# Tuning a minibinder against a STAS/SEC14 domain protein

The target was a STAS/SEC14 domain-containing protein from Cytophagales, and the sequence used may cover just one of its domains.

Target sequence: MILQIFDNEYVACELDDSLPVLKHRWKKPLPGTIFRETLVAIQQRYVELSKSYANLAWLADTQLLGEVDEETEKWFSEVWEDLLFNKAGVKIHAVILGEDIFADYPMEKFKLQAAEKYKTHQVQLEVFSDEQEAYDWIRTR

The binding site spanned helices, strands and loops, mixing hydrophobic side chains with charged groups and exposed backbone. Against it lay a 64-residue minibinder with two helices.

Starting binder: QKRKKTPRQKFPNWLARHIAKVIFRAAGAEIREENPDSEERKEKLEELDEFEQEFEEAMDEAEQ

Predicted complex (target, then binder):
Amino acid sequence: MILQIFDNEYVACELDDSLPVLKHRWKKPLPGTIFRETLVAIQQRYVELSKSYANLAWLADTQLLGEVDEETEKWFSEVWEDLLFNKAGVKIHAVILGEDIFADYPMEKFKLQAAEKYKTHQVQLEVFSDEQEAYDWIRTR
Amino acid sequence: QKRKKTPRQKFPNWLARHIAKVIFRAAGAEIREENPDSEERKEKLEELDEFEQEFEEAMDEAEQ
């Protein structure tokens, strides 16, 4: 079943308990303060839900997310990553980036090089161009 | 008549760096788990560090 966690001007967050996955989708670019507060709120819900759902996946739909200010970028790398991976313990991490972004950045080259060089069974992060592909991947985790 | 739409939304470099860091962290953890011999483990971690440096240089270049 799909349970709505919250839905506001900037973001929709829902639990699909059949996978299970906690998914959020950014609706448009937003202020860095709201972005940071929202991520912390989702992380708190993940910690609560992970007590009831083993192997809860984290899915971020970032297709409409925009640039954030420099302070938020630093917060993301210095604070957020610890909250996500160490405090919440996310192990199955999916990101929807949209197809066009690979054309503008060296990410496609990086993914191919990383996949060839590091065939790791512990890497449970994957990037997708659409939601269905992300769901299919999560189902096989 | 094909007209170009507004420019595509630019992929944020900070998100690309985050995704890469997750992959590098996972690769490092696997190297440590699969290579209990300290010399082989050290060599593989150095190779990973070189790859990370190459990625960061490519990202810095793309920002120009």

All structures and binding outcomes here were predicted from models of the complex, and none was measured. Each round tested one change to the working design, the best binder up to that point.

## Round 1: Pro12Gln

Pro12Gln was predicted to stabilize the complex and entered the working design. Proline, early in the binder's first helix, had rested on target Gly66. Glutamine lay against target Leu97 and hydrogen-bonded to Thr62 and the backbone of Gly98, plausibly helping because its amide can donate bonds that proline cannot. The binder also shifted, its Lys5 and Arg8 forming salt bridges with target Asp104 and Asp100, respectively.

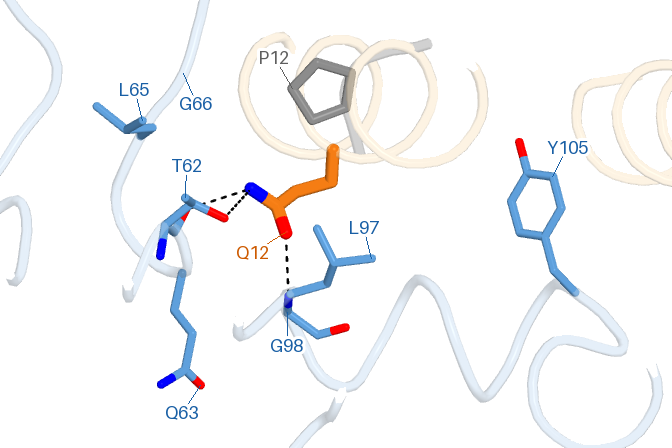
Pro12Gln, with the old side chain in gray, the new one in orange, and target residues including Thr62, Gly66, Leu97 and Gly98 in blue. Only one of the repeated predictions is pictured each time, with dashes for its possible hydrogen bonds; the description keeps to bonds found in a majority of the models.

## Round 2: Ala16Leu

Ala16Leu left the score about level and was not kept. In the first helix, alanine had touched target Ile101, while leucine also reached Leu97, Tyr105 and Met107. Binder Gln12 lost a hydrogen bond to target Thr62, which may have offset the added packing.

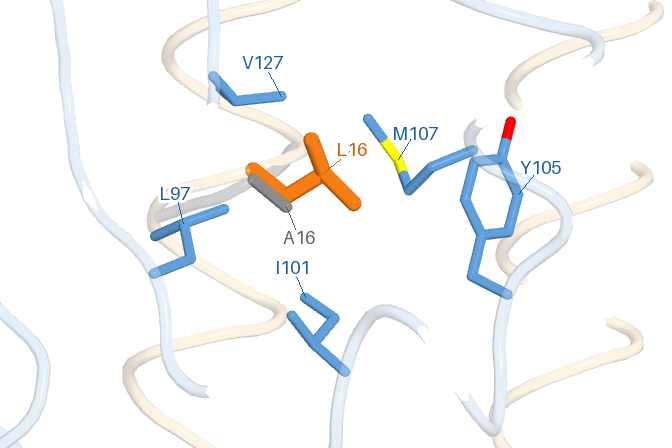
Ala16Leu among target Leu97, Ile101, Tyr105 and Met107.

## Round 3: Ile19Val

Ile19Val was predicted to be harmless, but isoleucine stayed. The shorter side chain lost target Val95 while holding on to Leu125 and Val127, suggesting that partial coverage of these hydrophobic strand residues was enough.

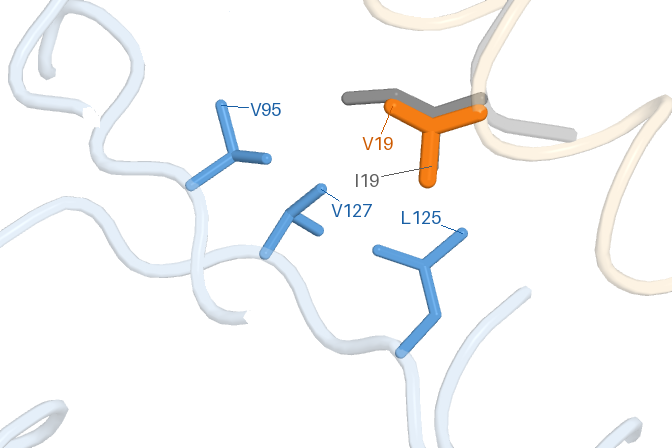
Ile19Val facing target Val95, Leu125 and Val127.

## Round 4: Phe11Asp

Phe11Asp was predicted to be tolerated and was set aside. The ring had covered target loop residues Leu65, Gly66 and Val68. Aspartate kept Gly66 and made a backbone hydrogen bond with Glu67, but brought like charges together. Other polar contacts were rearranged too, so gains and losses may have cancelled.

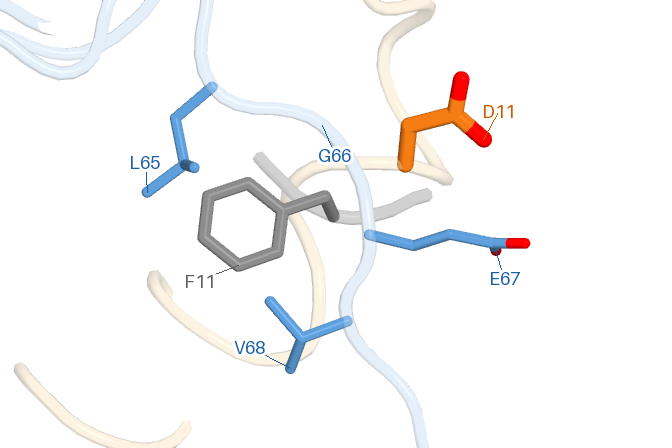
Phe11Asp beside target Leu65, Gly66, Glu67 and Val68.

## Round 5: Arg25Asp

By the score, Arg25Asp was neither superior nor inferior, so arginine remained. Reversing this first-helix charge removed a salt bridge to target Glu81 and left aspartate without a lasting partner. The bridge apparently contributed little, as is common when water competes for the charges.

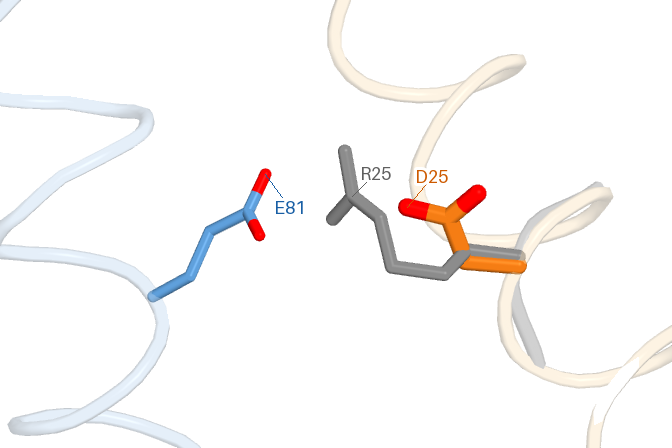
Arg25Asp with target Glu81.

## Round 6: Glu30Asp

The prediction for Glu30Asp was neutral, and the working design stood. Late in the first helix, both acids leaned on target Thr120, so the shorter one seemed to have sufficient reach.

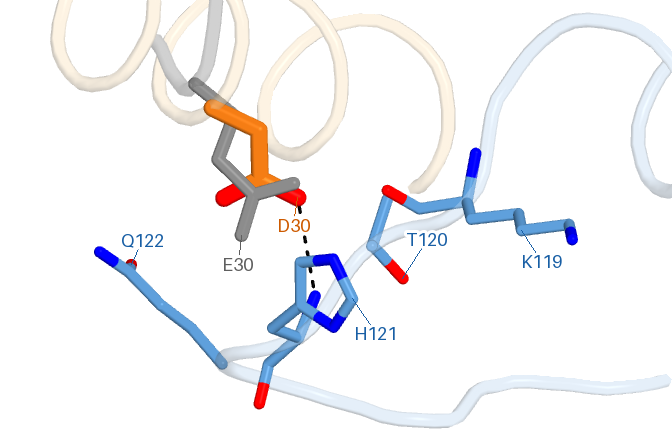
Glu30Asp near target Thr120, His121 and Gln122.

## Round 7: Ala20Phe

Ala20Phe was predicted to be advantageous and was carried forward. From the middle of the first helix, alanine had met only target Phe110, whereas the ring also engaged Met107 and Lys111, probably burying hydrophobic surface that a methyl group left open. The binder's second helix gained contacts as well: Glu54 and Ala58 settled against target Phe110, and Glu54 paired with target Lys109.

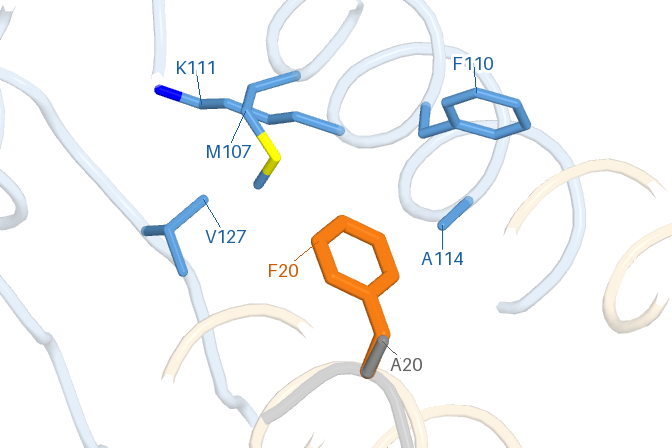
Ala20Phe against target Met107, Phe110 and Lys111.

## Round 8: Leu48Tyr

Leu48Tyr was predicted to destabilize the complex and was dropped. Both side chains at this second-helix position touched target Tyr118, and the contacts did not explain the decline.

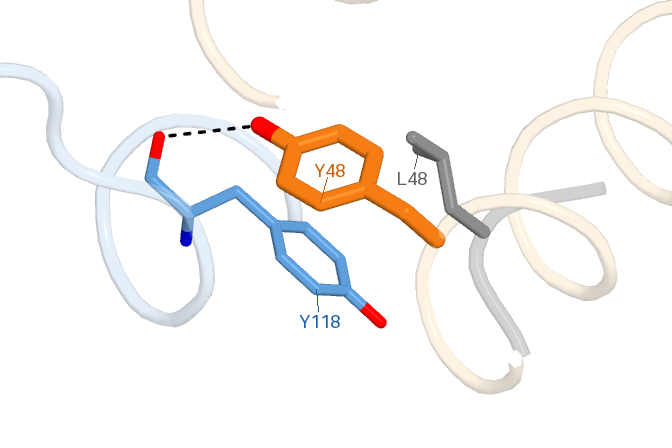
Leu48Tyr next to target Tyr118.

## Round 9: Val22Ile

Predicted to be harmless, Val22Ile brought no gain and was not adopted. Valine already joined the first helix to target Phe85 and Leu125. Isoleucine added target Glu81, a charged neighbor that presumably offered little to an extra nonpolar carbon.

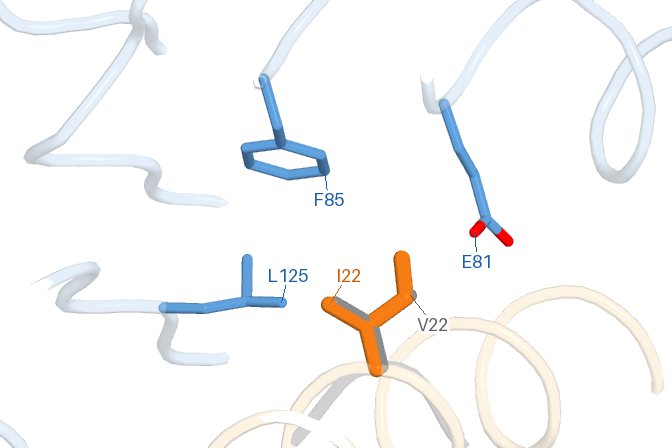
Val22Ile with target Glu81, Phe85 and Leu125.

## Round 10: Phe51Gln

Phe51Gln was inferior by the score, so phenylalanine stayed. Its ring had stretched from the second helix across target Phe110, Gln113, Ala114 and Tyr118. Glutamine retained only Tyr118, and a flexible polar amide was probably a poor substitute for that broad hydrophobic face.

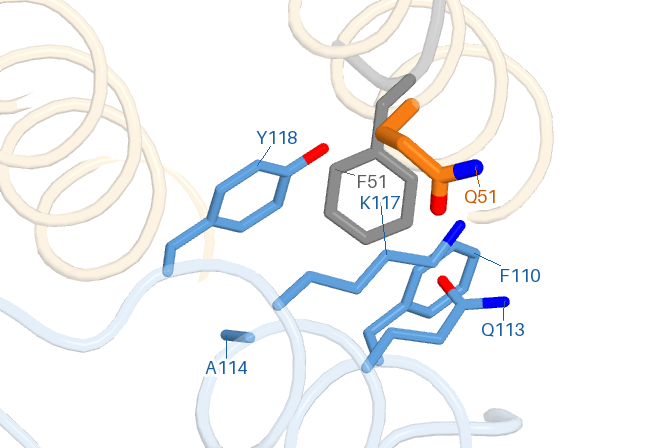
Phe51Gln opposite target Phe110, Gln113, Ala114 and Tyr118.

## Round 11: Phe51Lys

Phe51Lys was predicted to be damaging and was also rejected. Lysine merely grazed target Phe110, Gln113 and Tyr118, and lost the ring's contact with Ala114. Together with the glutamine result, this pointed to a need for nonpolar bulk here.

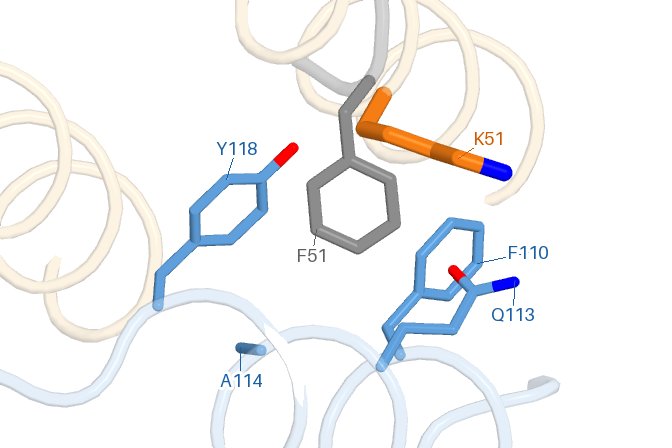
Phe51Lys alongside target Phe110, Gln113, Ala114 and Tyr118.

## Round 12: Met59Val

Met59Val was predicted to be harmful and was discarded. Methionine, late in the second helix, had nestled against target Tyr105 and Met107, while valine only brushed Tyr105. Both are hydrophobic, so the likely problem was valine's shorter reach, perhaps compounded by its weaker preference for helices.

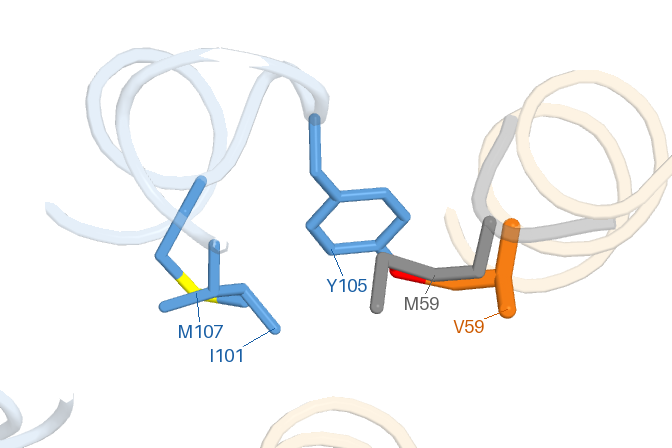
Met59Val near target Tyr105 and Met107.

## Round 13: Glu34Gln

Glu34Gln made no appreciable difference to the score and was left out. Either side chain only skimmed target His121 from the far end of the first helix, so removing the charge probably had little to disturb.

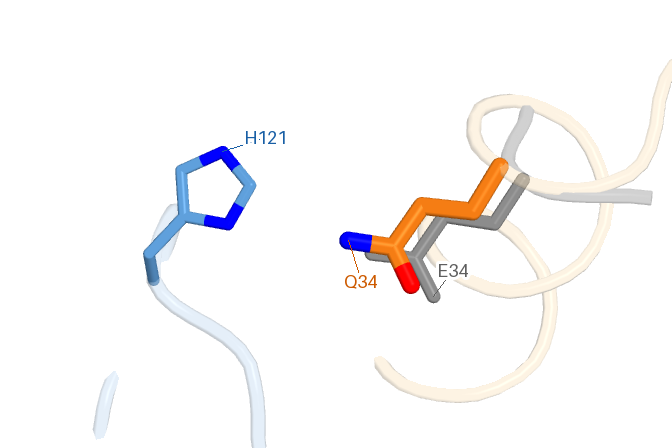
Glu34Gln beside target His121.

## Round 14: Ala16Met

Ala16Met was predicted to be tolerated, without displacing the working design. Alanine by now touched target Met107, and methionine extended to Leu97, Ile101 and Val127 as well. However, binder Phe20 lost its hold on target Met107. As with leucine, extra bulk here seemed to trade some contacts for others.

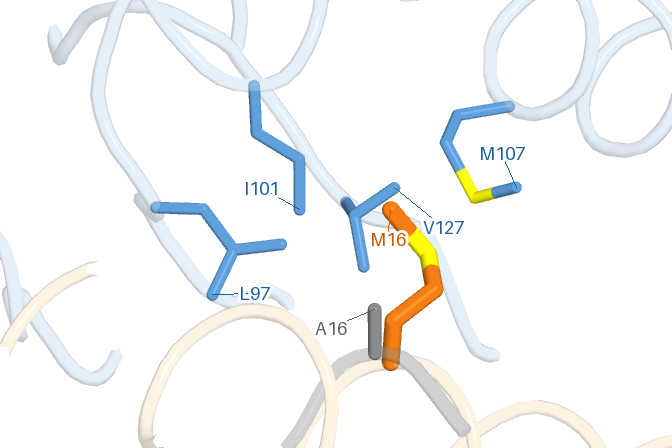
Ala16Met among target Leu97, Ile101, Met107 and Val127.

## Round 15: Arg8Ser

Arg8Ser came out about even by the score, and arginine was retained. Near the start of the first helix, serine gave up the salt bridge to target Asp100 but hydrogen-bonded to the target backbone at Leu65 as well as Gln63, which may have compensated.

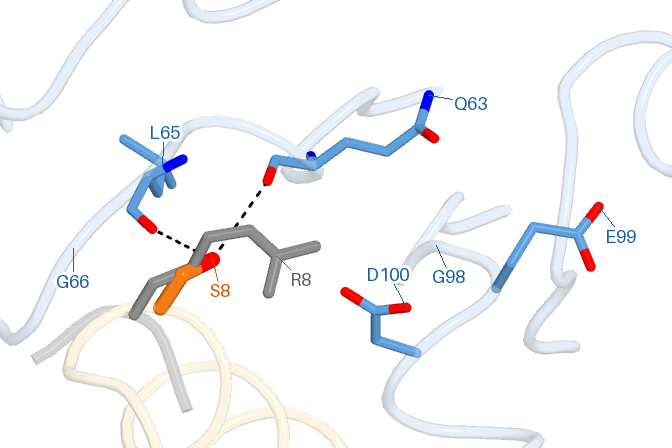
Arg8Ser with target Gln63, Leu65 and Asp100.

## Round 16: Ile19Thr

Ile19Thr was predicted to be harmless but went no further. Like valine, threonine let go of target Val95 and stayed on Leu125 and Val127. Their similar branched shapes may explain why even a hydroxyl was accepted on this hydrophobic surface.

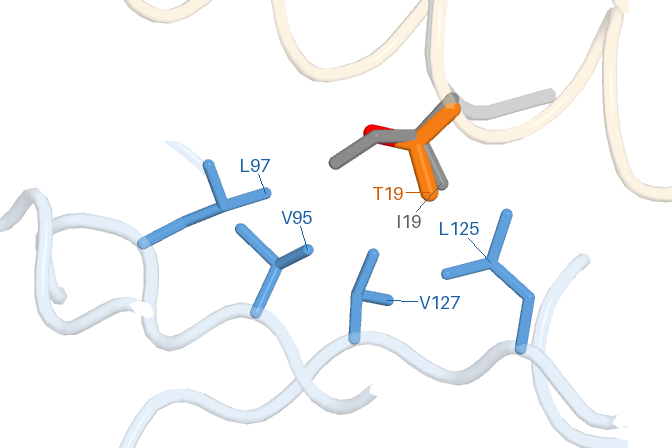
Ile19Thr facing target Val95, Leu125 and Val127.

## Round 17: Phe11Leu

With Phe11Leu, predicted stability was about the same, and phenylalanine stayed. Leucine preserved the contacts with target Leu65, Gly66 and Val68, though not Glu67. Given the earlier aspartate result, this loop did not appear to require an aromatic partner.

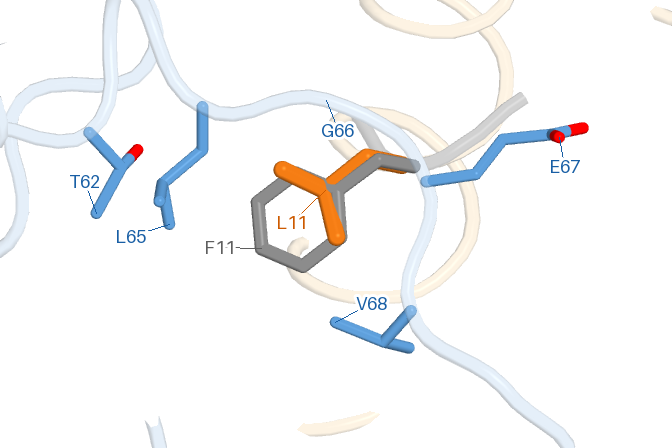
Phe11Leu along target Leu65, Gly66, Glu67 and Val68.

## Round 18: Asn13Ala

Asn13Ala was superior by the score and joined the working design. Both residues sat against target Tyr105. Nearby, binder Lys5 gained contact with that ring, and binder Gln9 hydrogen-bonded to target Asp100. Alanine may have steadied the first helix while offering the ring a less polar neighbor.

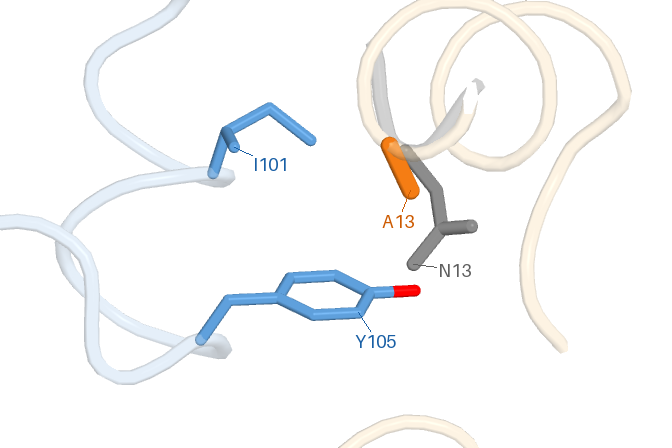
Asn13Ala near target Ile101 and Tyr105.

## Round 19: Glu54Asn

Glu54Asn was predicted to be tolerated and was not taken up. Asparagine lost this second-helix position's salt bridge to target Lys109 and most of its contact with target Phe110, suggesting that neither mattered much.

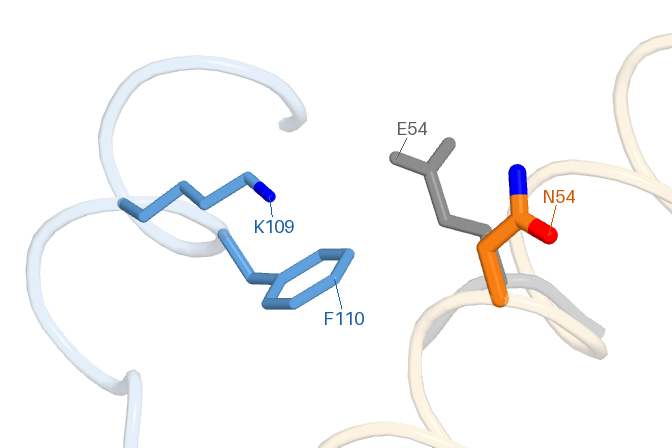
Glu54Asn with target Lys109 and Phe110.

## The final design

The best design combined Pro12Gln + Asn13Ala + Ala20Phe. It was far superior to the start by the score, and its interface was predicted with confidence.

Final binder: QKRKKTPRQKFQAWLARHIFKVIFRAAGAEIREENPDSEERKEKLEELDEFEQEFEEAMDEAEQ

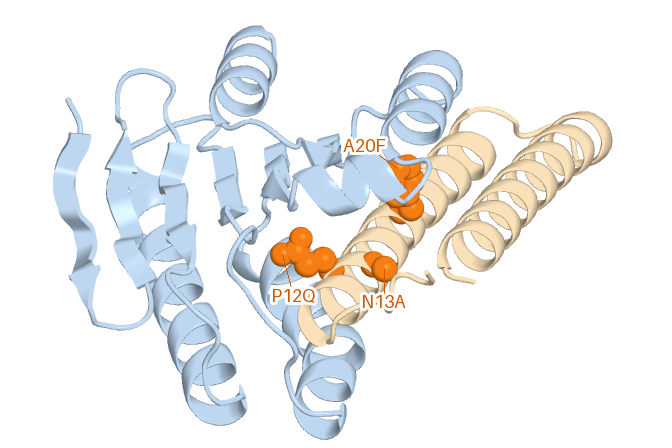
The final complex, with the target in pale blue, the binder in pale orange, and the side chains of Pro12Gln + Asn13Ala + Ala20Phe as orange spheres.

## What this target wants from a binder

The predictions favored hydrophobic coverage of the target from Tyr105 to Tyr118. On the binder, that meant aromatic rings at positions 20 and 51 against target Phe110, a long nonpolar side chain at 59, leucine at 48 and a small alanine at 13. They also favored glutamine at binder position 12, able to hydrogen-bond to the target's loop backbone.

Binder positions 11, 19 and 22 accepted the alternatives tried, and the salt bridges from positions 8, 25 and 54 each appeared dispensable. Extra bulk at 16 brought no predicted benefit. The changes to avoid, by these predictions, were a polar or charged residue at 51, a short branched one at 59 and tyrosine at 48.